A tyrosine lies on a strand of the target, a BFN domain-containing protein from Planctomycetota, in a surface that mixes nonpolar side chains with charged ones. The binder facing it is a 119-residue nanobody.

Target sequence: MPVKMQLTRVIISEINDQQAIYLKEVDGVRTFPILIGEFEANIINRRLLEEPPHRPLTHDLLRMVIHALGGEPLEVVVSEIKDHTYFAVLKLQQNDQLIDIDCRPSDAIALSAHYDPPLPIYVAEEVLDEVS

Starting nanobody: QVQLQESGGGLVQAGGSLRLSCAASGSDGIWFVMGWYRQAPGKLRELVAAITYLGDPGYADSVKGRFTISRDNAKNTVYLQMNSLKAEDTAVYYCNAQNFENRILQKYWGQGTQVTVSS

Predicted structure:
């Protein structure tokens, strides 16, 4: 069963040029970091601080295109780790069809942060067992 | 080479207090999560408390309100203040710390320190 998680923090370190998000169990104590890119970190951080940019950036544009095409995002799942790479799935509905979109965790979580409330975030138990 | 050096364990009477320390060395990276696990004889190792680099703590239900985790990022050291100790807290306590090497999450463990709570 996938475990419901929440995005708690973004770290942007100038010391060693590492950016990460922290995911924490909603109904538990496990937390782990995922390294992400600088662009995604800044986008996620702006949303957490409620300081959106003047113009829609990539993930806001993505949200708008999904809506314009009749899609409804439902949730994000960090679904597996292969060779130290994390994989995620954006689950959405269009015309009563469920659609799974392969994506990076950073992009999926950035998109989640563009919703109020944010889209639910899940992590597969096998991923959580490996990283925590 | 990474080393986690634990200290502060020992024998204490029920109701007493101990403070565990763990210093991480041998890496230039950020210690994104540091924490404590424990293992009693015949039981599985369990998470006691963890704290992020940004100071966000988490506690197992069995220790909430009695234990406090903290860290000093300048010293790469995590602390566990254990108050109101009970016999059920008797275990070997292991320091755990996580960093990234070559963008791969690495988990390190200390050798363990014995905590014994007597009645």
């Amino acid at each position: 069963m996938p475990v419901k998680m929440q995005l708690t923090r973004v770290i942007i370190s100038e010391i060693n040029d590492q950016q990460a998000i922290y995911l924490k169990e909603v109904d538990g104590v496990r937390t782990f970091p995922i390294l992400i890119g600088e662009f995604e970190a800044n986008i996620i951080n702006r949303r957490l601080l409620e300081e959106p940019p003047h113009r829609p950036l990539t993930h806001d544009l993505l949200r708008m295109v999904i809506h314009a095409l009749g899609g409804e995002p439902l949730e994000v799942v960090v679904s597996e780790i292969k060779d130290h790479t994390y994989f995620a799935v954006l689950k959405l509905q269009q015309n009563d069809q469920l659609i799974d979109i392969d994506c990076r965790p950073s992009d999926a979580i950035a998109l989640s942060a563009h919703y109020d409330p944010p889209l639910p975030i899940y992590v597969a138990e096998e991923v959580l067992d490996e990283v925590s | 080479q990474v080393q986690l050096q634990e200290s502060g364990g020992g024998l204490v009477q029920a109701g007493g207090s101990l403070r565990l320390s763990c210093a991480a060395s041998g890496s230039d990276g950020i210690w994104f999560v540091m924490g404590w696990y424990r293992q009693a004889p015949g039981k599985l190792r369990e998470l006691v408390a963890a704290i992020t680099y940004l100071g966000d703590p988490g506690y197992a239900d069995s220790v909430k309100g009695r234990f406090t985790i903290s860290r000093d990022n300048a010293k790469n050291t995590v602390y566990l203040q254990m108050n109101s100790l009970k016999a059920e807290d008797t275990a070997v306590y292991y320091c755990n710390a996580q960093n990234f090497e070559n963008r791969i999450l690495q988990k390190y463990w200390g050798q363990g320190t014995q905590v014994t709570v007597s009645s």

Every structure here is a prediction, and every binding outcome is computed from it rather than measured. Numbering runs sequentially along each chain, with no antibody scheme. Swaps are always in the binder, and each trial is compared with the baseline, the best design so far.

At the start, the binder's CDR1 and CDR2 loops gather around that tyrosine, Y22, and the target's I11, while CDR3 reaches the target's P33, L35, H84 and C-terminal end.

What change in predicted affinity results from V33G/Y53F/F100L? It falls sharply, and the variant cannot be placed reliably on the target. In the baseline, V33 in CDR1 touches target T31, Y53 in CDR2 meets target I11, and F100 in CDR3 covers target P33 and L35. Each swap trims a contacting side chain, so lost packing is a plausible cause, though none can be singled out.

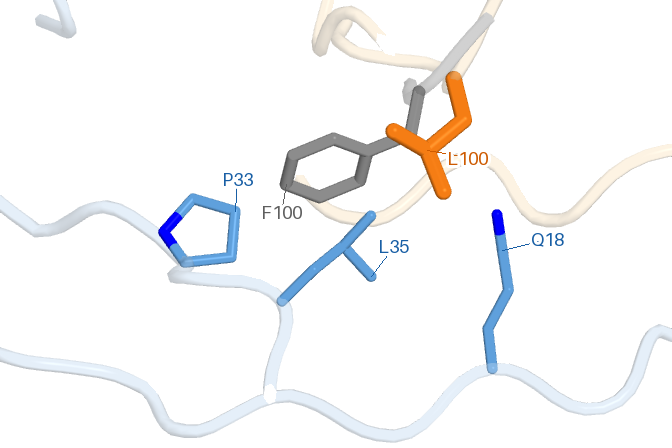
F100L laid onto the earlier design's pose near target Q18, P33 and L35, with the old side chain gray, the new one orange and target residues blue. The close-ups each come from a single predicted structure, whose polar contacts are dashed; the text goes by what most predictions agree on, which may be fewer bonds.

Does Y53H/L54F cost us anything in predicted binding? No, it gains, and this variant becomes the baseline. In CDR2, H53 keeps the tyrosine's contact with target I11 and its backbone hydrogen bond to Y22. F54 retains the leucine's contacts with target R9 and I11 and adds V10 and Y22. Framework L47 also reaches target R30, while binder D56 loses its packing against R9. The broad phenyl ring may cover this strand surface better, but the two swaps are not tested apart.

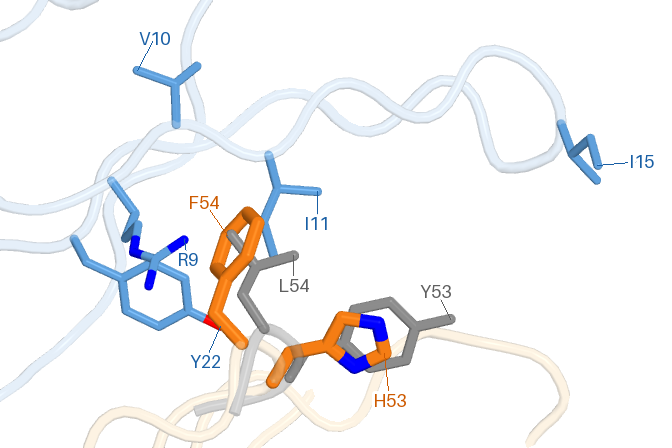
Y53H/L54F with target R9, V10, I11, I15 and Y22.

Does F32W bring about stronger predicted binding than the baseline? No, binding weakens greatly. F32 in CDR1 nestles among target I11, Q18, A20, Y22 and P33, with a backbone hydrogen bond to Y22. Tryptophan keeps all of this except Q18, and binder F54 slips off target V10. The larger ring may fit awkwardly with the loops as they stand, although such modest contact changes hardly explain so large a drop.

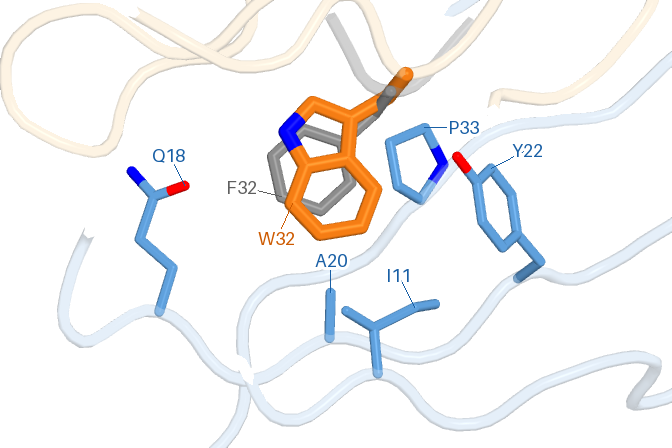
F32W among target I11, Q18, A20, Y22 and P33.

How should Q98L rank against the baseline in predicted binding? Above it, so L98 is carried forward. The glutamine in CDR3 hydrogen-bonds to the backbone of target V131, whereas leucine only grazes P33 and V131. A nonpolar side chain may be cheaper to bury beside these nonpolar residues, but the contacts alone do not account for the gain.

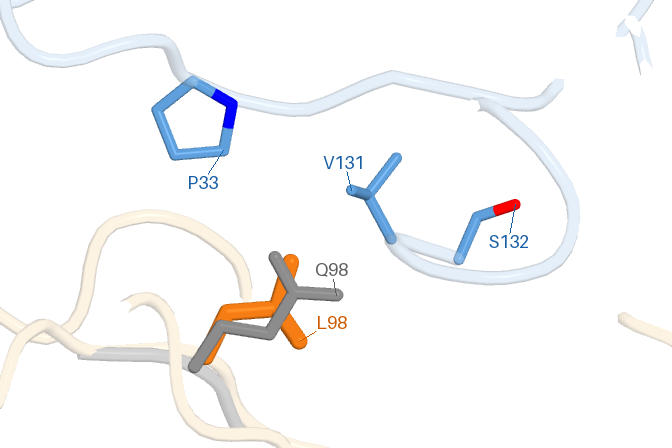
Q98L near target P33, V131 and S132.

Does W31F/F32S/H53Y do anything to predicted binding? Yes, it weakens it greatly, leaving no trustworthy pose. Binder W31 has no lasting target contact, and Y53 restores the starting residue. That makes F32S the chief suspect, since a small polar serine cannot fill the ring's place among target I11, A20, Y22 and P33, but the trial does not isolate it.

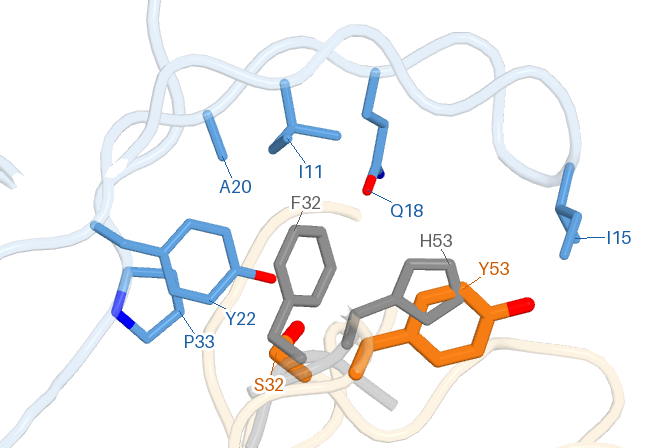
F32S/H53Y with target I11, I15, Q18, A20, Y22 and P33.

How does predicted affinity change with F54H/G58R/R103F? It drops steeply, and the model finds no dependable arrangement. Histidine makes the ring beside target I11 and Y22 more polar. Arginine adds bulk and charge where G58 in CDR2 just brushes target V29, and phenylalanine replaces the CDR3 arginine lying against target L35. Any of these could be responsible.

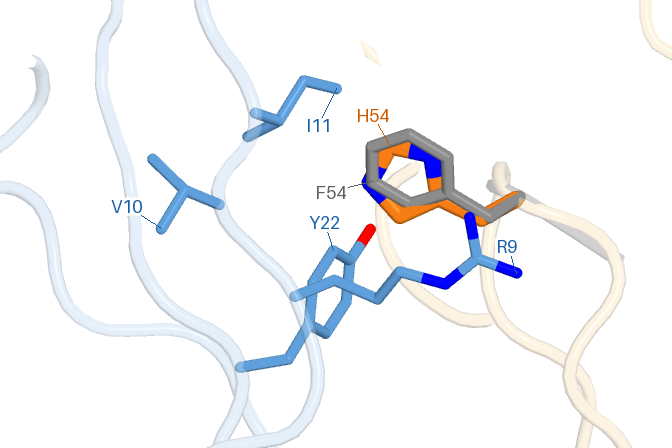
F54H laid onto the earlier design's pose beside target R9, V10, I11 and Y22.

Is there a cost in predicted binding to H53F/F54E/I104T? Yes, a heavy one, and the docking becomes uncertain. Glutamate might seem a partner for target R9, but it replaces a ring that also covers V10, I11 and Y22, where a charge would probably be poorly accommodated. The changes at H53, beside target I11, and I104, against target H84, may also contribute.

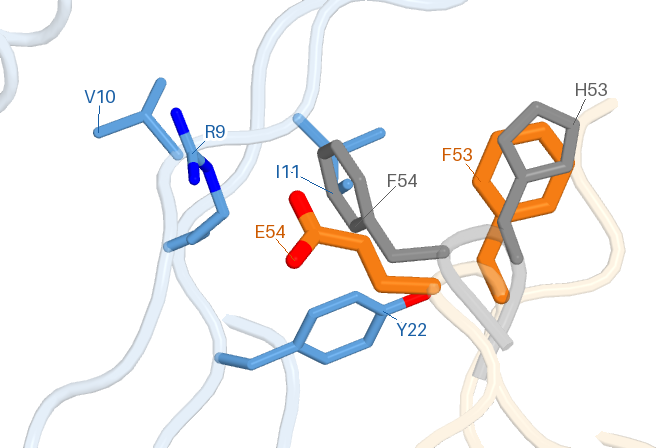
H53F/F54E with target R9, V10, I11 and Y22.

Is F54W predicted to bind more strongly than the baseline? No, far more weakly. Tryptophan still reaches target R9, I11 and Y22 but loses V10, and binder I30 and H53 both lose their hold on I11. The larger ring seems to displace its neighbours, which suggests that size matters here as well as aromatic character.

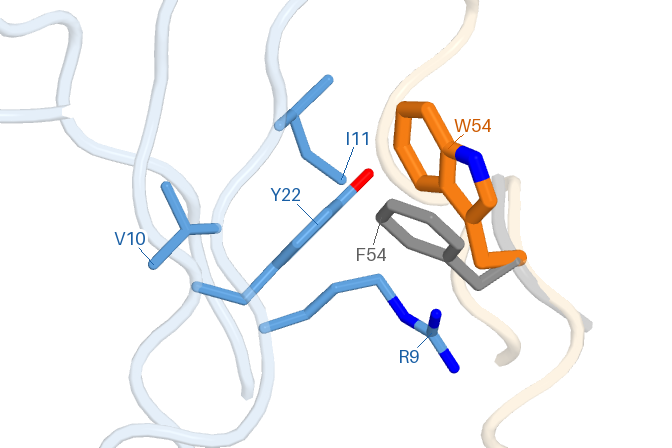
F54W beside target R9, V10, I11 and Y22.

Where does I30T/F54E/L105Y rank against the baseline in predicted binding? Far below it, with no credible pose. In the baseline, I30 in CDR1 touches target I11 and N16, F54 spans the strand surface, and L105 in CDR3 rests on target V131. All become more polar, which may suit their largely nonpolar partners poorly. F54E again accompanies a large loss, though never on its own.

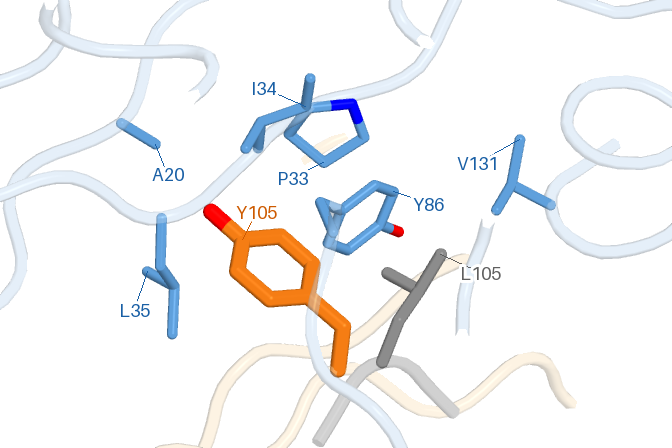
L105Y laid onto the earlier design's pose near target P33, L35, Y86 and V131.

Does I104H make any difference to predicted binding? Yes, it weakens it. Both the old and new CDR3 side chains lie against target H84, so the contacts offer little explanation. Isoleucine may simply give that ring a better nonpolar surface than another histidine does.

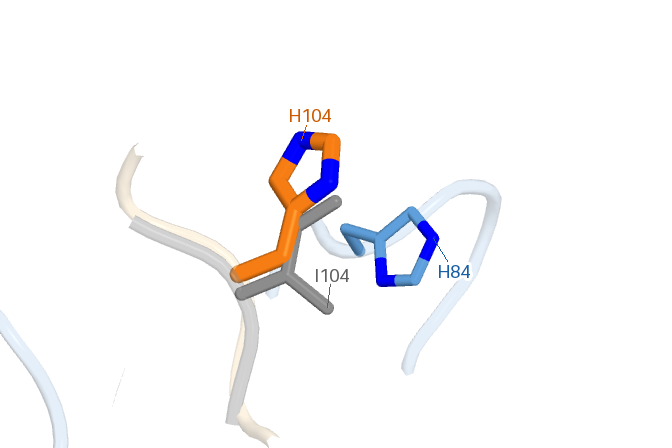
I104H beside target H84.

What happens to predicted affinity with F54V/F100M/L105Y? It falls a long way. Y105 leaves target V131, hydrogen-bonds to the backbone of L35, makes a backbone hydrogen bond to H84 and touches Y86. Binder H53 adds a hydrogen bond and packing with target Y22, and L98 settles against P33.

However, V54 gives up target V10 and Y22, M100 gives up P33, binder I30 and F32 lose I11, and F32 also loses Q18. The new hydrogen bonds apparently cannot make up for the thinner nonpolar packing.

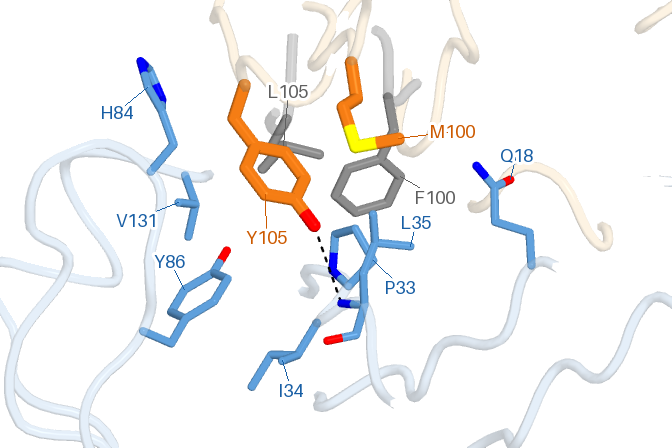
F100M/L105Y with target P33, L35, H84, Y86 and V131.

Does F32N/T52H/F54V sacrifice any predicted binding? Yes, a great deal, and the binder's position is left unresolved. All the replaced residues touch target Y22. Asparagine and valine remove the rings around it, while histidine adds bulk at T52 in CDR2. Disrupted packing around Y22 is a reasonable inference, with the blame undivided.

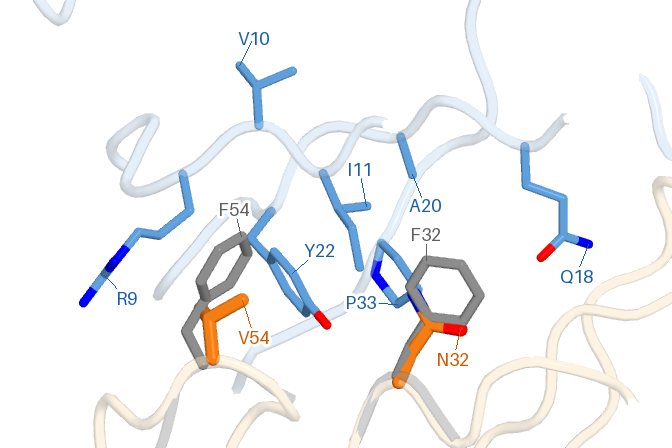
F32N/F54V laid onto the earlier design's pose near target R9, I11, A20, Y22 and P33.

Does G29H/V33K/D56N strengthen predicted binding over the baseline? No, it weakens it severely, and no reliable complex emerges. Binder G29 in CDR1 only skims target N16, V33 sits against target Y22 and T31, and D56 forms a salt bridge with target R9. Lysine brings a long charged chain into a compact contact, and asparagine removes the bridge's negative charge. Either could hurt, as could losing the flexible glycine.

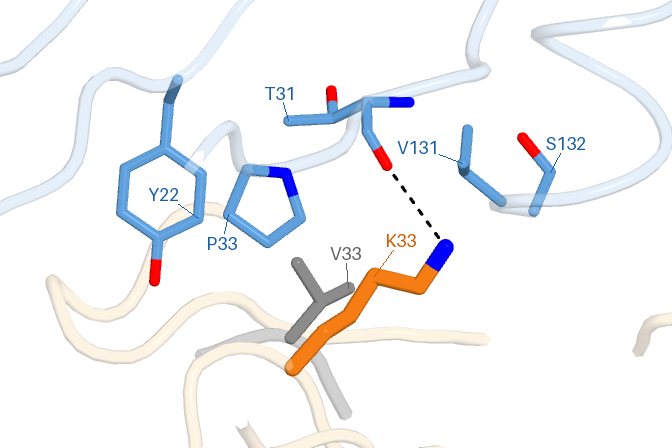
V33K near target Y22, T31, P33, V131 and S132.

How does I30P/F32W/G55D rank against the baseline in predicted binding? Above it, and all three swaps join the baseline. P30 trades target I11 for I15 and keeps N16. W32 trades Q18 for I15 while holding I11, A20, Y22, P33 and the backbone hydrogen bond to Y22. Position 55 in CDR2 makes no persistent contact before or after.

Nearby, binder H53 shifts from target I11 to I15, F54 gains E14 and loses V10, and V33 leaves Y22. Framework Y37 gains a hydrogen bond to the backbone of target S132. Since F32W alone was strongly unfavorable, its setting seems to matter. Proline may reshape CDR1 to accommodate the ring, but G55D and the previously adopted Q98L also distinguish this design from that one.

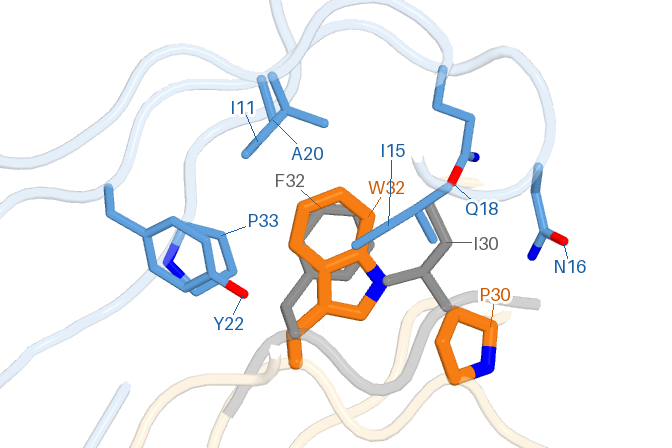
I30P/F32W with target I11, I15, N16, A20, Y22 and P33.

Does W32Y affect predicted binding at all? Yes, it weakens it. Tyrosine keeps target I11, Y22, P33 and the backbone hydrogen bond, and adds a hydrogen bond to Q18, but loses I15 and A20. Binder V33 regains Y22, while P30 and H53 lose I15 and Y37 loses its bond to S132. In this setting, tryptophan's broad face appears to be worth more than the added polar contact.

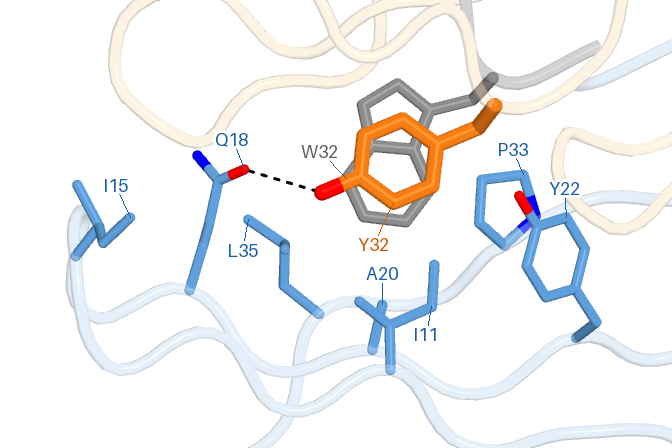
W32Y among target I11, I15, Q18, A20, Y22 and P33.

What does T52F/Y59F/F100W do to predicted affinity? It lowers it sharply, with no convincing placement on the target. Binder T52, against target Y22, and F100, against P33 and L35, both grow larger, so crowding is plausible. Y59 in CDR2 has only a glancing contact with target V29 and loses just its hydroxyl, but it cannot be ruled out.

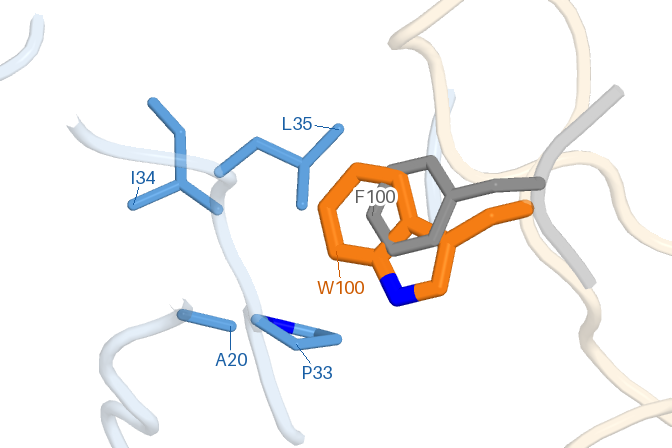
F100W near target A20, P33, I34 and L35.

Does P30S cost anything in predicted binding? No, binding holds about level, and the baseline keeps P30. Serine makes only faint contact with target I15 and N16, where proline sits closely, and binder D56 switches its salt bridge from target R9 to K24. Neither proline's rigidity nor its packing appears essential, which argues against a uniquely proline-shaped loop as the reason W32 fits.

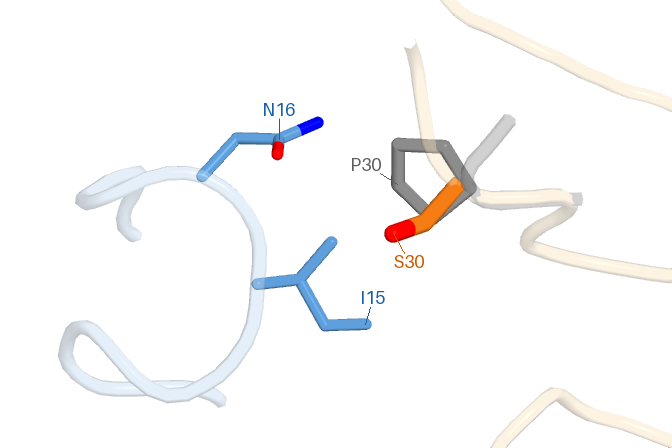
P30S beside target I15 and N16.

Does W32L/H53Y/G58S give stronger predicted binding than the baseline? No, it is much weaker. L32 keeps target I11, Y22, P33 and the backbone hydrogen bond but loses I15 and A20. Y53 moves from I15 to I11 and makes a backbone hydrogen bond to Y22. S58 touches target V29 and hydrogen-bonds to its backbone, where glycine only brushed K24 and V29. Binder F100 gains target I34, but F54 loses E14 and I15, and Y37 loses S132. As with W32Y, retreat from I15 and A20 accompanies the decline, though here no swap is isolated.

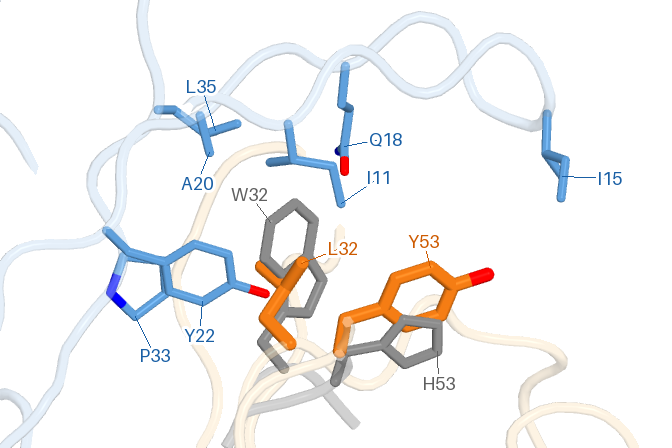
W32L/H53Y with target I11, I15, A20, Y22 and P33.

The best design overall carries I30P/F32W/Y53H/L54F/G55D/Q98L. It is predicted to bind far better than the starting nanobody, and its interface is modelled with confidence.

Final nanobody: QVQLQESGGGLVQAGGSLRLSCAASGSDGPWWVMGWYRQAPGKLRELVAAITHFDDPGYADSVKGRFTISRDNAKNTVYLQMNSLKAEDTAVYYCNALNFENRILQKYWGQGTQVTVSS

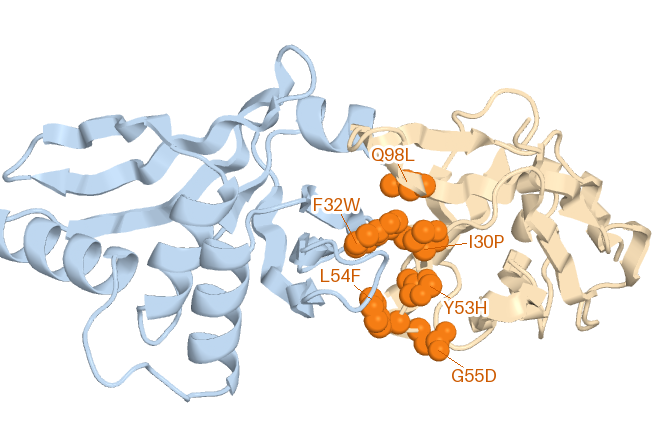
The whole final complex, with the target pale blue, the binder pale orange and the side chains that differ from the start as orange spheres.

The predictions favor a binder that surrounds target Y22 and I11 with well-fitted rings and extends to I15. Binder position 32 needs a large aromatic that reaches target A20 and P33 while its backbone bonds to Y22. Tryptophan beats tyrosine in the final setting, but does much worse than phenylalanine in an earlier one. Position 54 favors phenylalanine across target R9, I11 and Y22, with histidine beside it at 53. Position 30 accepts proline or serine.

In CDR3, the predictions favor leucine over glutamine at 98 and isoleucine over histidine at 104. The best design also retains F100 against target P33 and L35, L105 against P33 and V131, compact V33 and T52, and a salt bridge from D56 to target R9, though these are only ever changed in combination.

The changes to avoid, by these predictions, are tryptophan at 54 and, on the less direct evidence of combined swaps, small or polar residues at 32 and 54 and extra bulk at 33 and 52. Added hydrogen bonds are not predicted to repay the loss of nonpolar packing around target I11, I15 and Y22.